# Designing a minibinder for a bacterial CBS domain protein

The binder covers a surface of exposed strands, bordered by a helix and lysine-bearing loops, on a bacterial CBS domain-containing protein.

Target sequence: MPAKTAKDIMTTKVVTVKPSTSIEDAARLLVRRKISGVPVVDEKDKTKVVGVLTEADLLASPAGAKTVADVMKKRVISVSPDTSVDEIAETLVKKKIKRVPVIDAGKLVGIVSRIDVLRAKYGQ

Starting binder, 85 residues: SLVDMSKFKDSKNVNVYAEFRYKKTGSTIVVLNRYPTSELEGLTKKELRELAKKEIDNDPDYEVVGILIMDSKGNYVEMPKSELQ

Computed backbone of the complex, before any changes:
């Protein structure tokens, strides 16, 4: 069997927020959707990832923070559709992150979580 | 009117980036999903809007304000809110 890659295992339904989204609106979205982290996309380009936001970022938010931009991680760690499952696993562990956006030619196309990797390695 | 799918005839799948406005604050979000191209063939723009609403579980607090369809080759169609009514 050929090795699986990000495009084979990724979740293709991806909820995102924008830098201008209020912290309250972002928190509400995460709670209602039961998700722990989302990519942040550009205000004008729906496909361009400019950050990542997790529930931990929201919980750690400093006094006076108002928007996603104030608390998001601006350094985006991502993978390509052709990145192997083993390399994705290594990235998630080494960088201590729960999920990575999948970026194809600069465009957000999916997301891979730790459970996606485990399912690919050990699921049927 | 029908969604113009002619650019995507050679693509098995497309990505749909739906932009939603939260009615109470006016802020917007984007929800991406991937669809077989065949599922979008023959849809009206109104039907596409209703399909997009399912990506936010038909939450009545959100409205669709734009849809971008794109394939892996970079072909795209973009429909602002005015085209989706």
């Amino acid at each position: 069997m050929p090795a699986k890659t990000a495009k084979d295992i990724m979740t293709t339904k991806v909820v995102t927020v924008k830098p201008s989204t209020s912290i309250e609106d972002a928190a509400r979205l995460l709670v209602r959707r039961k998700i722990s982290g989302v990519p942040v996309v550009d205000e004008k380009d729906k496909t361009k990832v400019v950050g990542v936001l997790t529930e931990a970022d929201l919980l750690a938010s400093p006094a006076g923070a108002k928007t996603v931009a104030d608390v998001m991680k601006k350094r985006v760690i991502s993978v390509s559709p052709d990145t192997s499952v083993d390399e994705i696993a290594e990235t998630l562990v080494k960088k201590k992150i729960k999920r990575v956006p999948v970026i194809d030619a600069g465009k957000l196309v999916g997301i891979v979580s730790r459970i996606d990797v485990l399912r690919a390695k050990y699921g049927q | 009117s029908l969604v113009d799918m002619s650019k995507f005839k050679d693509s098995k799948n497309v990505n749909v980036y739906a932009e939603f406005r939260y009615k109470k604050t006016g802020s917007t979000i984007v929800v991406l999903n991937r669809y077989p191209t065949s599922e979008l063939e023959g849809l009206t723009k109104k039907e596409l809007r209703e399909l997009a609403k399912k990506e936010i579980d038909n939450d009545p607090d959100y409205e669709v304000v734009g849809i971008l369809i794109m394939d892996s080759k970079g072909n795209y169609v973009e429909m602002p809110k005015s085209e989706l009514q």

The binder's second strand pairs with the target's backbone at V14 and T16. All structures here are computed, and every change in binding is a model's assessment of a predicted interface, with nothing measured. Substitutions are always in the binder, and target residues are identified as such. Each round modifies the working design, the best so far.

## Round 1: R34E and E78W

What happens when the binder takes R34E and E78W?

Prediction: Affinity decreases sharply, and the pair is dropped. R34, on strand 2, rests against target T12, while E78, on strand 4, forms a salt bridge with target K46 that tryptophan cannot make. The variant cannot be placed reliably, so the cause remains open.

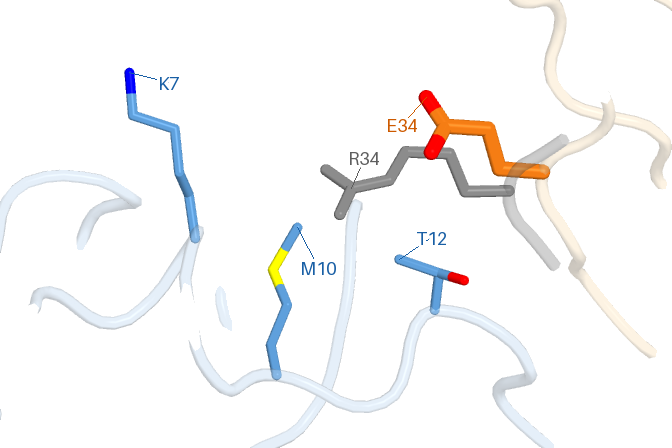
R34E near target K7, M10 and T12, with the old side chain gray, the new one orange and target residues blue. Each close-up shows one of several predicted models, with close polar atoms joined by dashes; the description keeps to bonds found in a majority of the models.

## Round 2: Y22F and D57F

How does the design respond to Y22F and D57F?

Prediction: These substitutions are predicted to improve binding and enter the working design. On strand 1, residue 22 keeps contact with target D25 but leaves target R28. Loop residue 57 trades a salt bridge with target R33 for contact through its ring. Arginine's long, flat-ended side chain may suit an aromatic neighbor, though either change could be responsible.

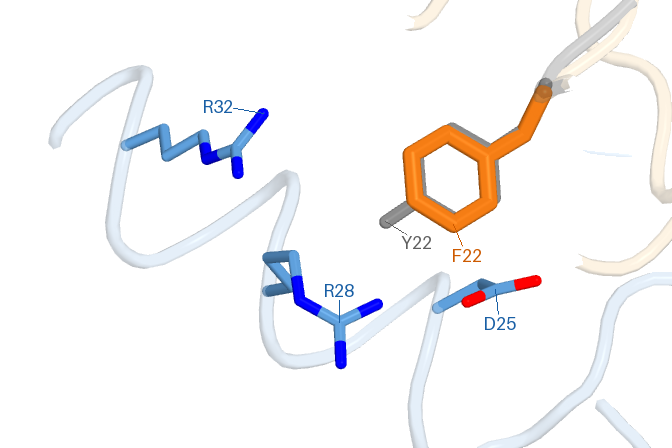
Y22F near target D25, R28 and R32.

## Round 3: N33Q and P80G

What follows from N33Q and P80G?

Prediction: The variant is a better predicted binder and becomes the working design. Q33, like the asparagine before it, lies against target K13, and neighboring R34 gains a backbone hydrogen bond with target T12. Strand pairing thus extends, perhaps explaining the gain. Loop position 80 has no lasting target contact with either residue.

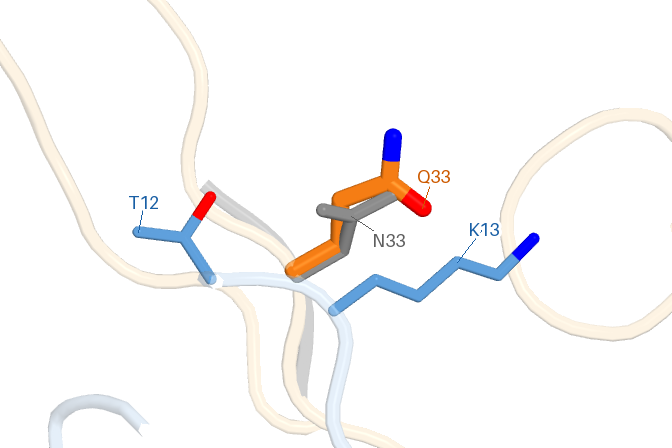
N33Q beside target T12 and K13.

## Round 4: F22Y and S27R

Where do F22Y and S27R take the design?

Prediction: Affinity decreases, so neither is kept. The restored tyrosine hydrogen-bonds to target R28. However, R27, early in strand 2, gives up serine's hydrogen bond to target D25 and only grazes that region, while binder T25 also loses its hold on target D25. Short hydroxyl side chains may fit here best.

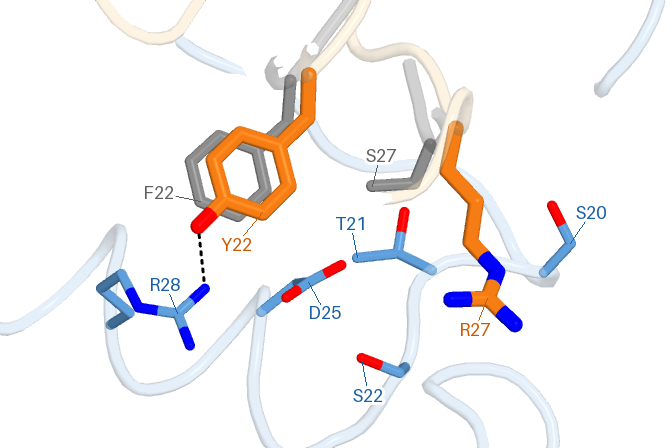
F22Y and S27R near target S20, T21, S22, D25 and R28.

## Round 5: E19Q and E55W

What should we expect of E19Q with E55W?

Prediction: The pair is predicted to impair binding severely and is discarded. E19, on strand 1, bridges to target K18 and K46, whereas neutral glutamine finds no stable partner. Helix residue 55 loses its backbone hydrogen bond to target K13 and meets target R75 as the binder shifts pose. The lost charge may have helped hold the original orientation.

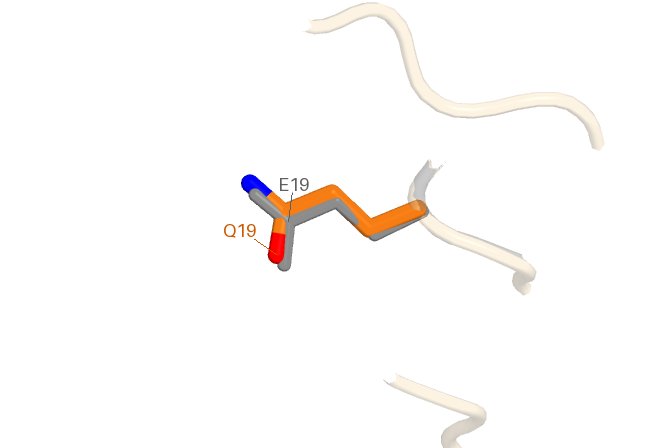
E19Q, with the old binder overlaid on the new pose and no target residue close enough to draw.

## Round 6: E19G and V31R

How do E19G and V31R fare?

Prediction: This is a far poorer predicted binder, and the working design stands. No dependable pose emerges. Glycine cannot form E19's salt bridges, and arginine puts a long, charged side chain where V31 meets target V15, in the middle of the paired strand. Either could be disruptive.

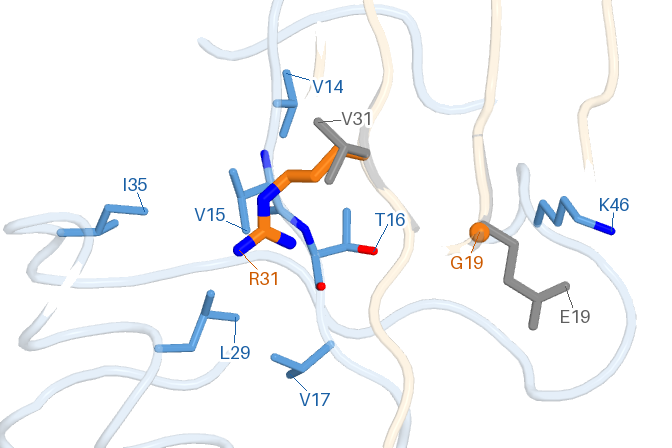
E19G and V31R overlaid on the earlier pose, near target V15, T16 and K46.

## Round 7: D61F and L68D

What is the effect of D61F and L68D?

Prediction: Affinity is essentially unchanged, and the pair is not adopted. Loop residue 61 swaps its salt bridge with target R32 for ring contact, while binder D59 picks up a bridge to that arginine. On strand 3, D68 bridges to target K46 as binder E78 lets go. These exchanges may simply cancel.

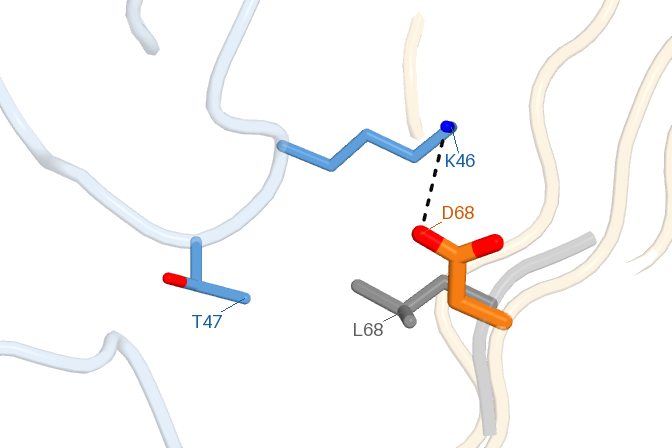
L68D beside target K46 and T47.

## Round 8: Q33H and R34S

What comes of Q33H and R34S on strand 2?

Prediction: The variant is a poorer predicted binder and is set aside. H33 still touches target K13, and S34 still touches target T12, but the backbone hydrogen bond to that threonine disappears. This suggests that the end of the strand pairing loosens.

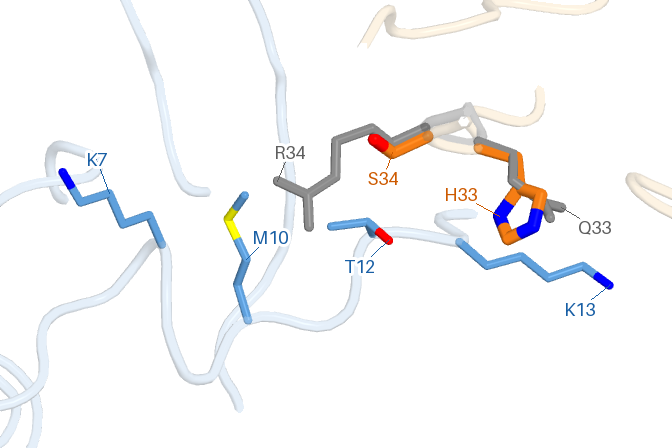
Q33H and R34S near target K7, M10, T12 and K13.

## Round 9: S27R and E55R

How does S27R behave alongside E55R?

Prediction: Affinity falls steeply, and the working design is retained. This time R27 forms a salt bridge with target D25 and a hydrogen bond to the backbone of target S20, although binder F22 and T25 lose contacts. R55 keeps the backbone bond to target K13. Its positive charge near that lysine may be costly, but the contacts alone do not explain so large a drop.

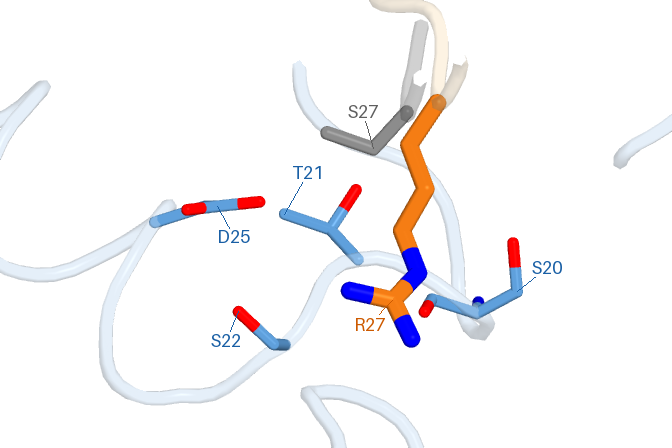
S27R near target S20, T21, S22 and D25.

## Round 10: S27L and V31P

What do S27L and V31P do?

Prediction: They are predicted to impair binding greatly and go no further. The complex has no trustworthy arrangement. Leucine lacks the hydroxyl that S27 offers target D25. Proline, replacing the valine against target V15, lacks a backbone NH and may distort the pairing strand.

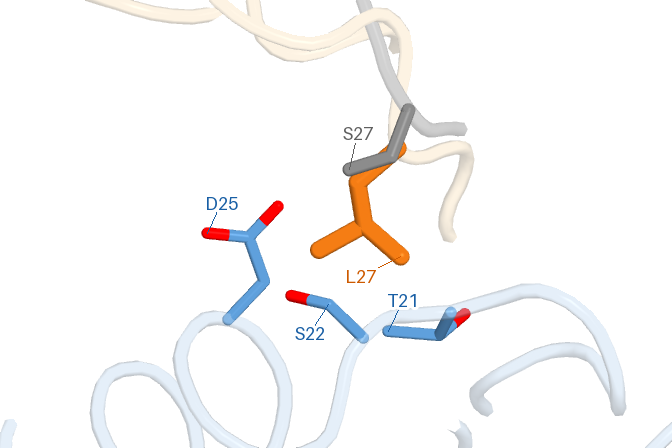
S27L overlaid on the earlier pose, near target T21, S22 and D25.

## Round 11: V31I and L32Y

What happens with V31I and L32Y?

Prediction: The result is a much poorer predicted binder, which is not carried forward. I31 keeps valine's contact with target V15. L32 nestles among target V14, L108 and V109; tyrosine retains the strand pairing but leaves L108, reaching target T12 and hydrogen-bonding to the backbone of V109. The larger side chains may fit these nonpolar patches badly.

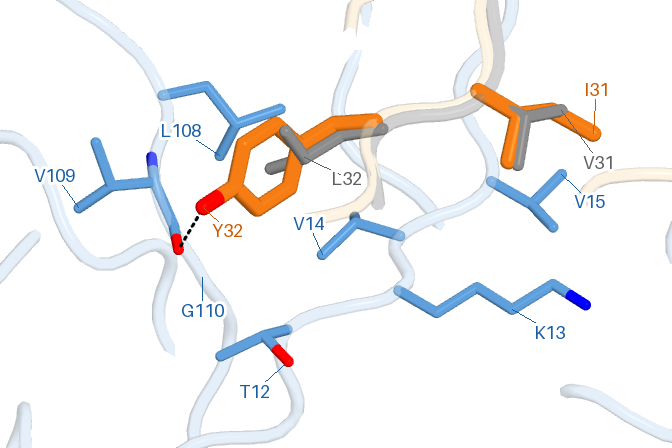
V31I and L32Y near target T12, V14, V15, L108 and V109.

## Round 12: R21L and K24E

How does the binder fare with R21L and K24E?

Prediction: Affinity increases, and both substitutions join the working design. Loop residue K24 sits near target R32, placing two positive charges together. Glutamate removes that pairing without forming a lasting contact, so relief of repulsion is a plausible explanation. Position 21, on strand 1, engages the target neither before nor after, though an indirect contribution is possible.

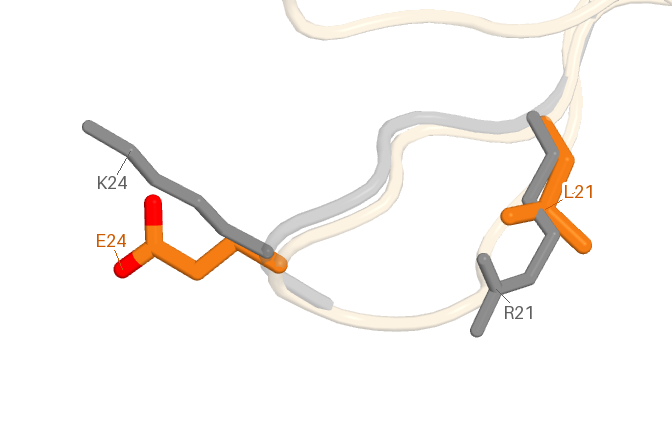
R21L and K24E, with no target residue close enough to draw.

## Round 13: Y17R and E55Q

What follows from Y17R and E55Q?

Prediction: Affinity decreases greatly, so both are abandoned. Y17, on strand 1, lies against target K46 and T47 and hydrogen-bonds to the backbone of target L108. Arginine there might be repelled by the lysine, while Q55 removes a negative charge near target K13. Without a credible pose, their effects cannot be told apart.

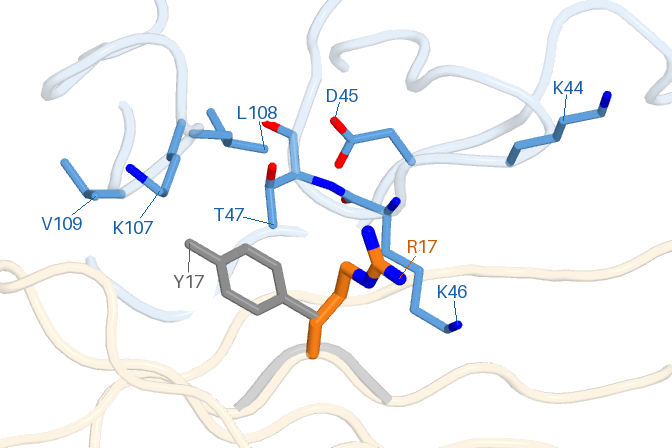
Y17R overlaid on the earlier pose, near target K46, T47, K107 and L108.

## Round 14: L68A and M70S

How do L68A and M70S on strand 3 affect binding?

Prediction: The variant is about as good a predicted binder, and the working design stays. A68 only skims target K46, which leucine leaned against. S70 keeps methionine's contact with target K107 but loses target T47. These contacts appear to contribute little.

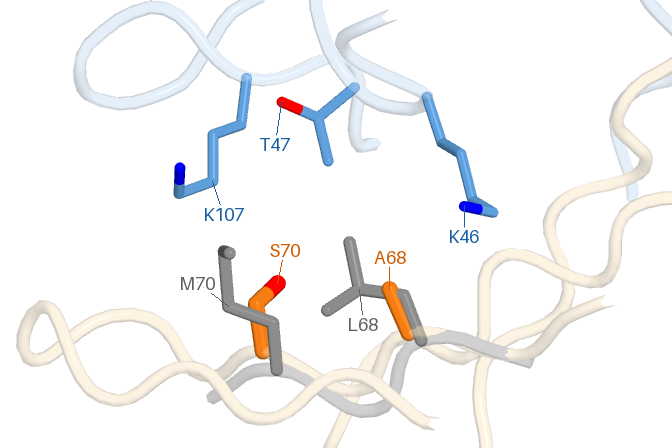
L68A and M70S near target K46, T47 and K107.

## Round 15: L32T and Y62I

Where do L32T and Y62I lead?

Prediction: The pair is predicted to impair binding and is left behind. T32 maintains the backbone pairing and contact with target V14 but no longer reaches target L108 or V109, probably leaving that patch underfilled. On strand 3, I62 loses tyrosine's faint contact with target L29. Nearby, binder F57 and D61 release target R33 and R32.

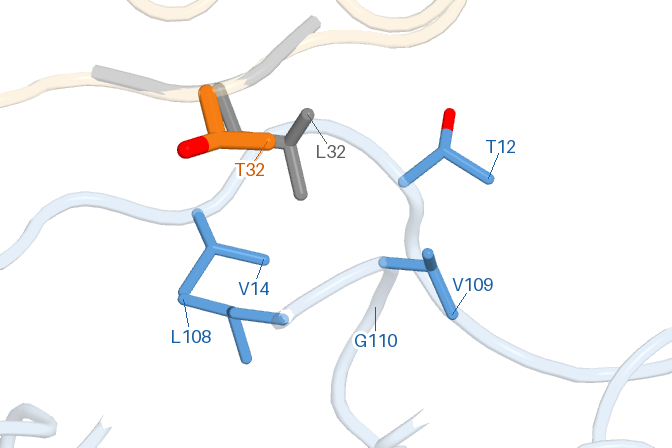
L32T near target V14, L108 and V109.

## Round 16: F57Y and E78L

What is the outcome of F57Y with E78L?

Prediction: Affinity decreases, and neither is retained. F57 touches target L29 and R33; tyrosine keeps R33 and hydrogen-bonds to target K13 but leaves L29. L78 cannot make glutamate's salt bridge with target K46. The new hydrogen bond seemingly fails to offset these losses.

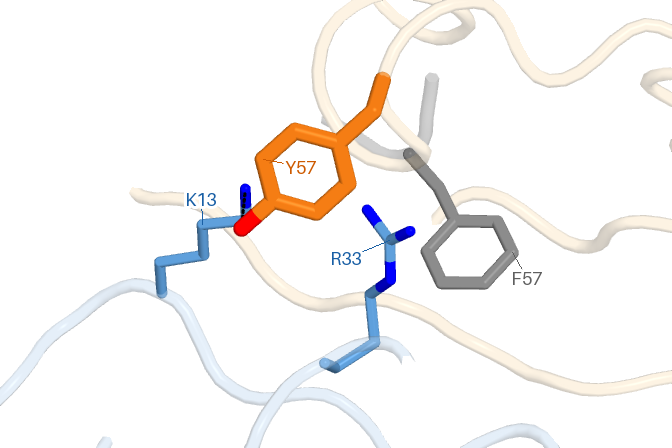
F57Y near target K13 and R33, with the old binder overlaid on the new pose.

## Round 17: E19Q and L32E

What do E19Q and L32E bring together?

Prediction: This is a far poorer predicted binder, and the working design is unchanged. No reliable placement is found. Q19 removes the charge facing target K18 and K46, while E32 introduces one where leucine met target V14, L108 and V109. Both plausibly mismatch their surroundings.

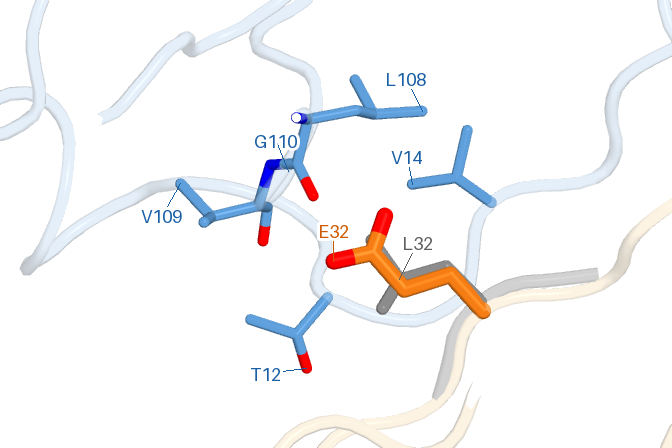
L32E overlaid on the earlier pose, near target V14, L108 and V109.

## What this target wants from a binder

The best design comes from round 12 and carries R21L, Y22F, K24E, N33Q, D57F and P80G. It is a far better predicted binder than the start, and its interface is modelled with confidence.

Final sequence: SLVDMSKFKDSKNVNVYAEFLFKETGSTIVVLQRYPTSELEGLTKKELRELAKKEIFNDPDYEVVGILIMDSKGNYVEMGKSELQ

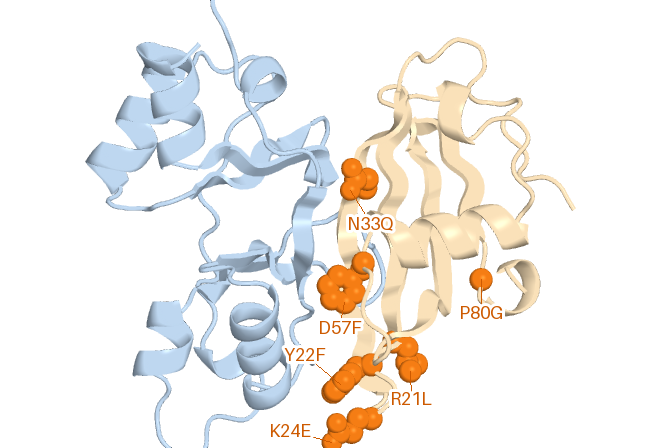
The final complex, with the target pale blue, the binder pale orange and side chains that differ from the start as orange spheres.

Because substitutions come in pairs, each residue's role is an inference. The predictions favor an intact second strand, with binder V30, L32 and R34 pairing with the backbone of target T16, V14 and T12. Along it, they favor moderate-sized nonpolar side chains: valine at 31 against target V15, and leucine at 32 against target V14, L108 and V109. Variants with charge, proline or extra bulk in this stretch fare poorly, as does the one with threonine at 32.

Around that core, the predictions favor binder E19 and E78 facing the target's lysines, Y17 against target K46 and T47, and a small hydroxyl at 27 for target D25. Phenylalanines at 22 and 57 suit the target's helix, and every variant replacing binder E55 fares much worse. Positions 61, 68 and 70 appear more tolerant. On this lysine- and arginine-rich surface, the predictions favor avoiding positive charge at binder positions 17, 24 and 55.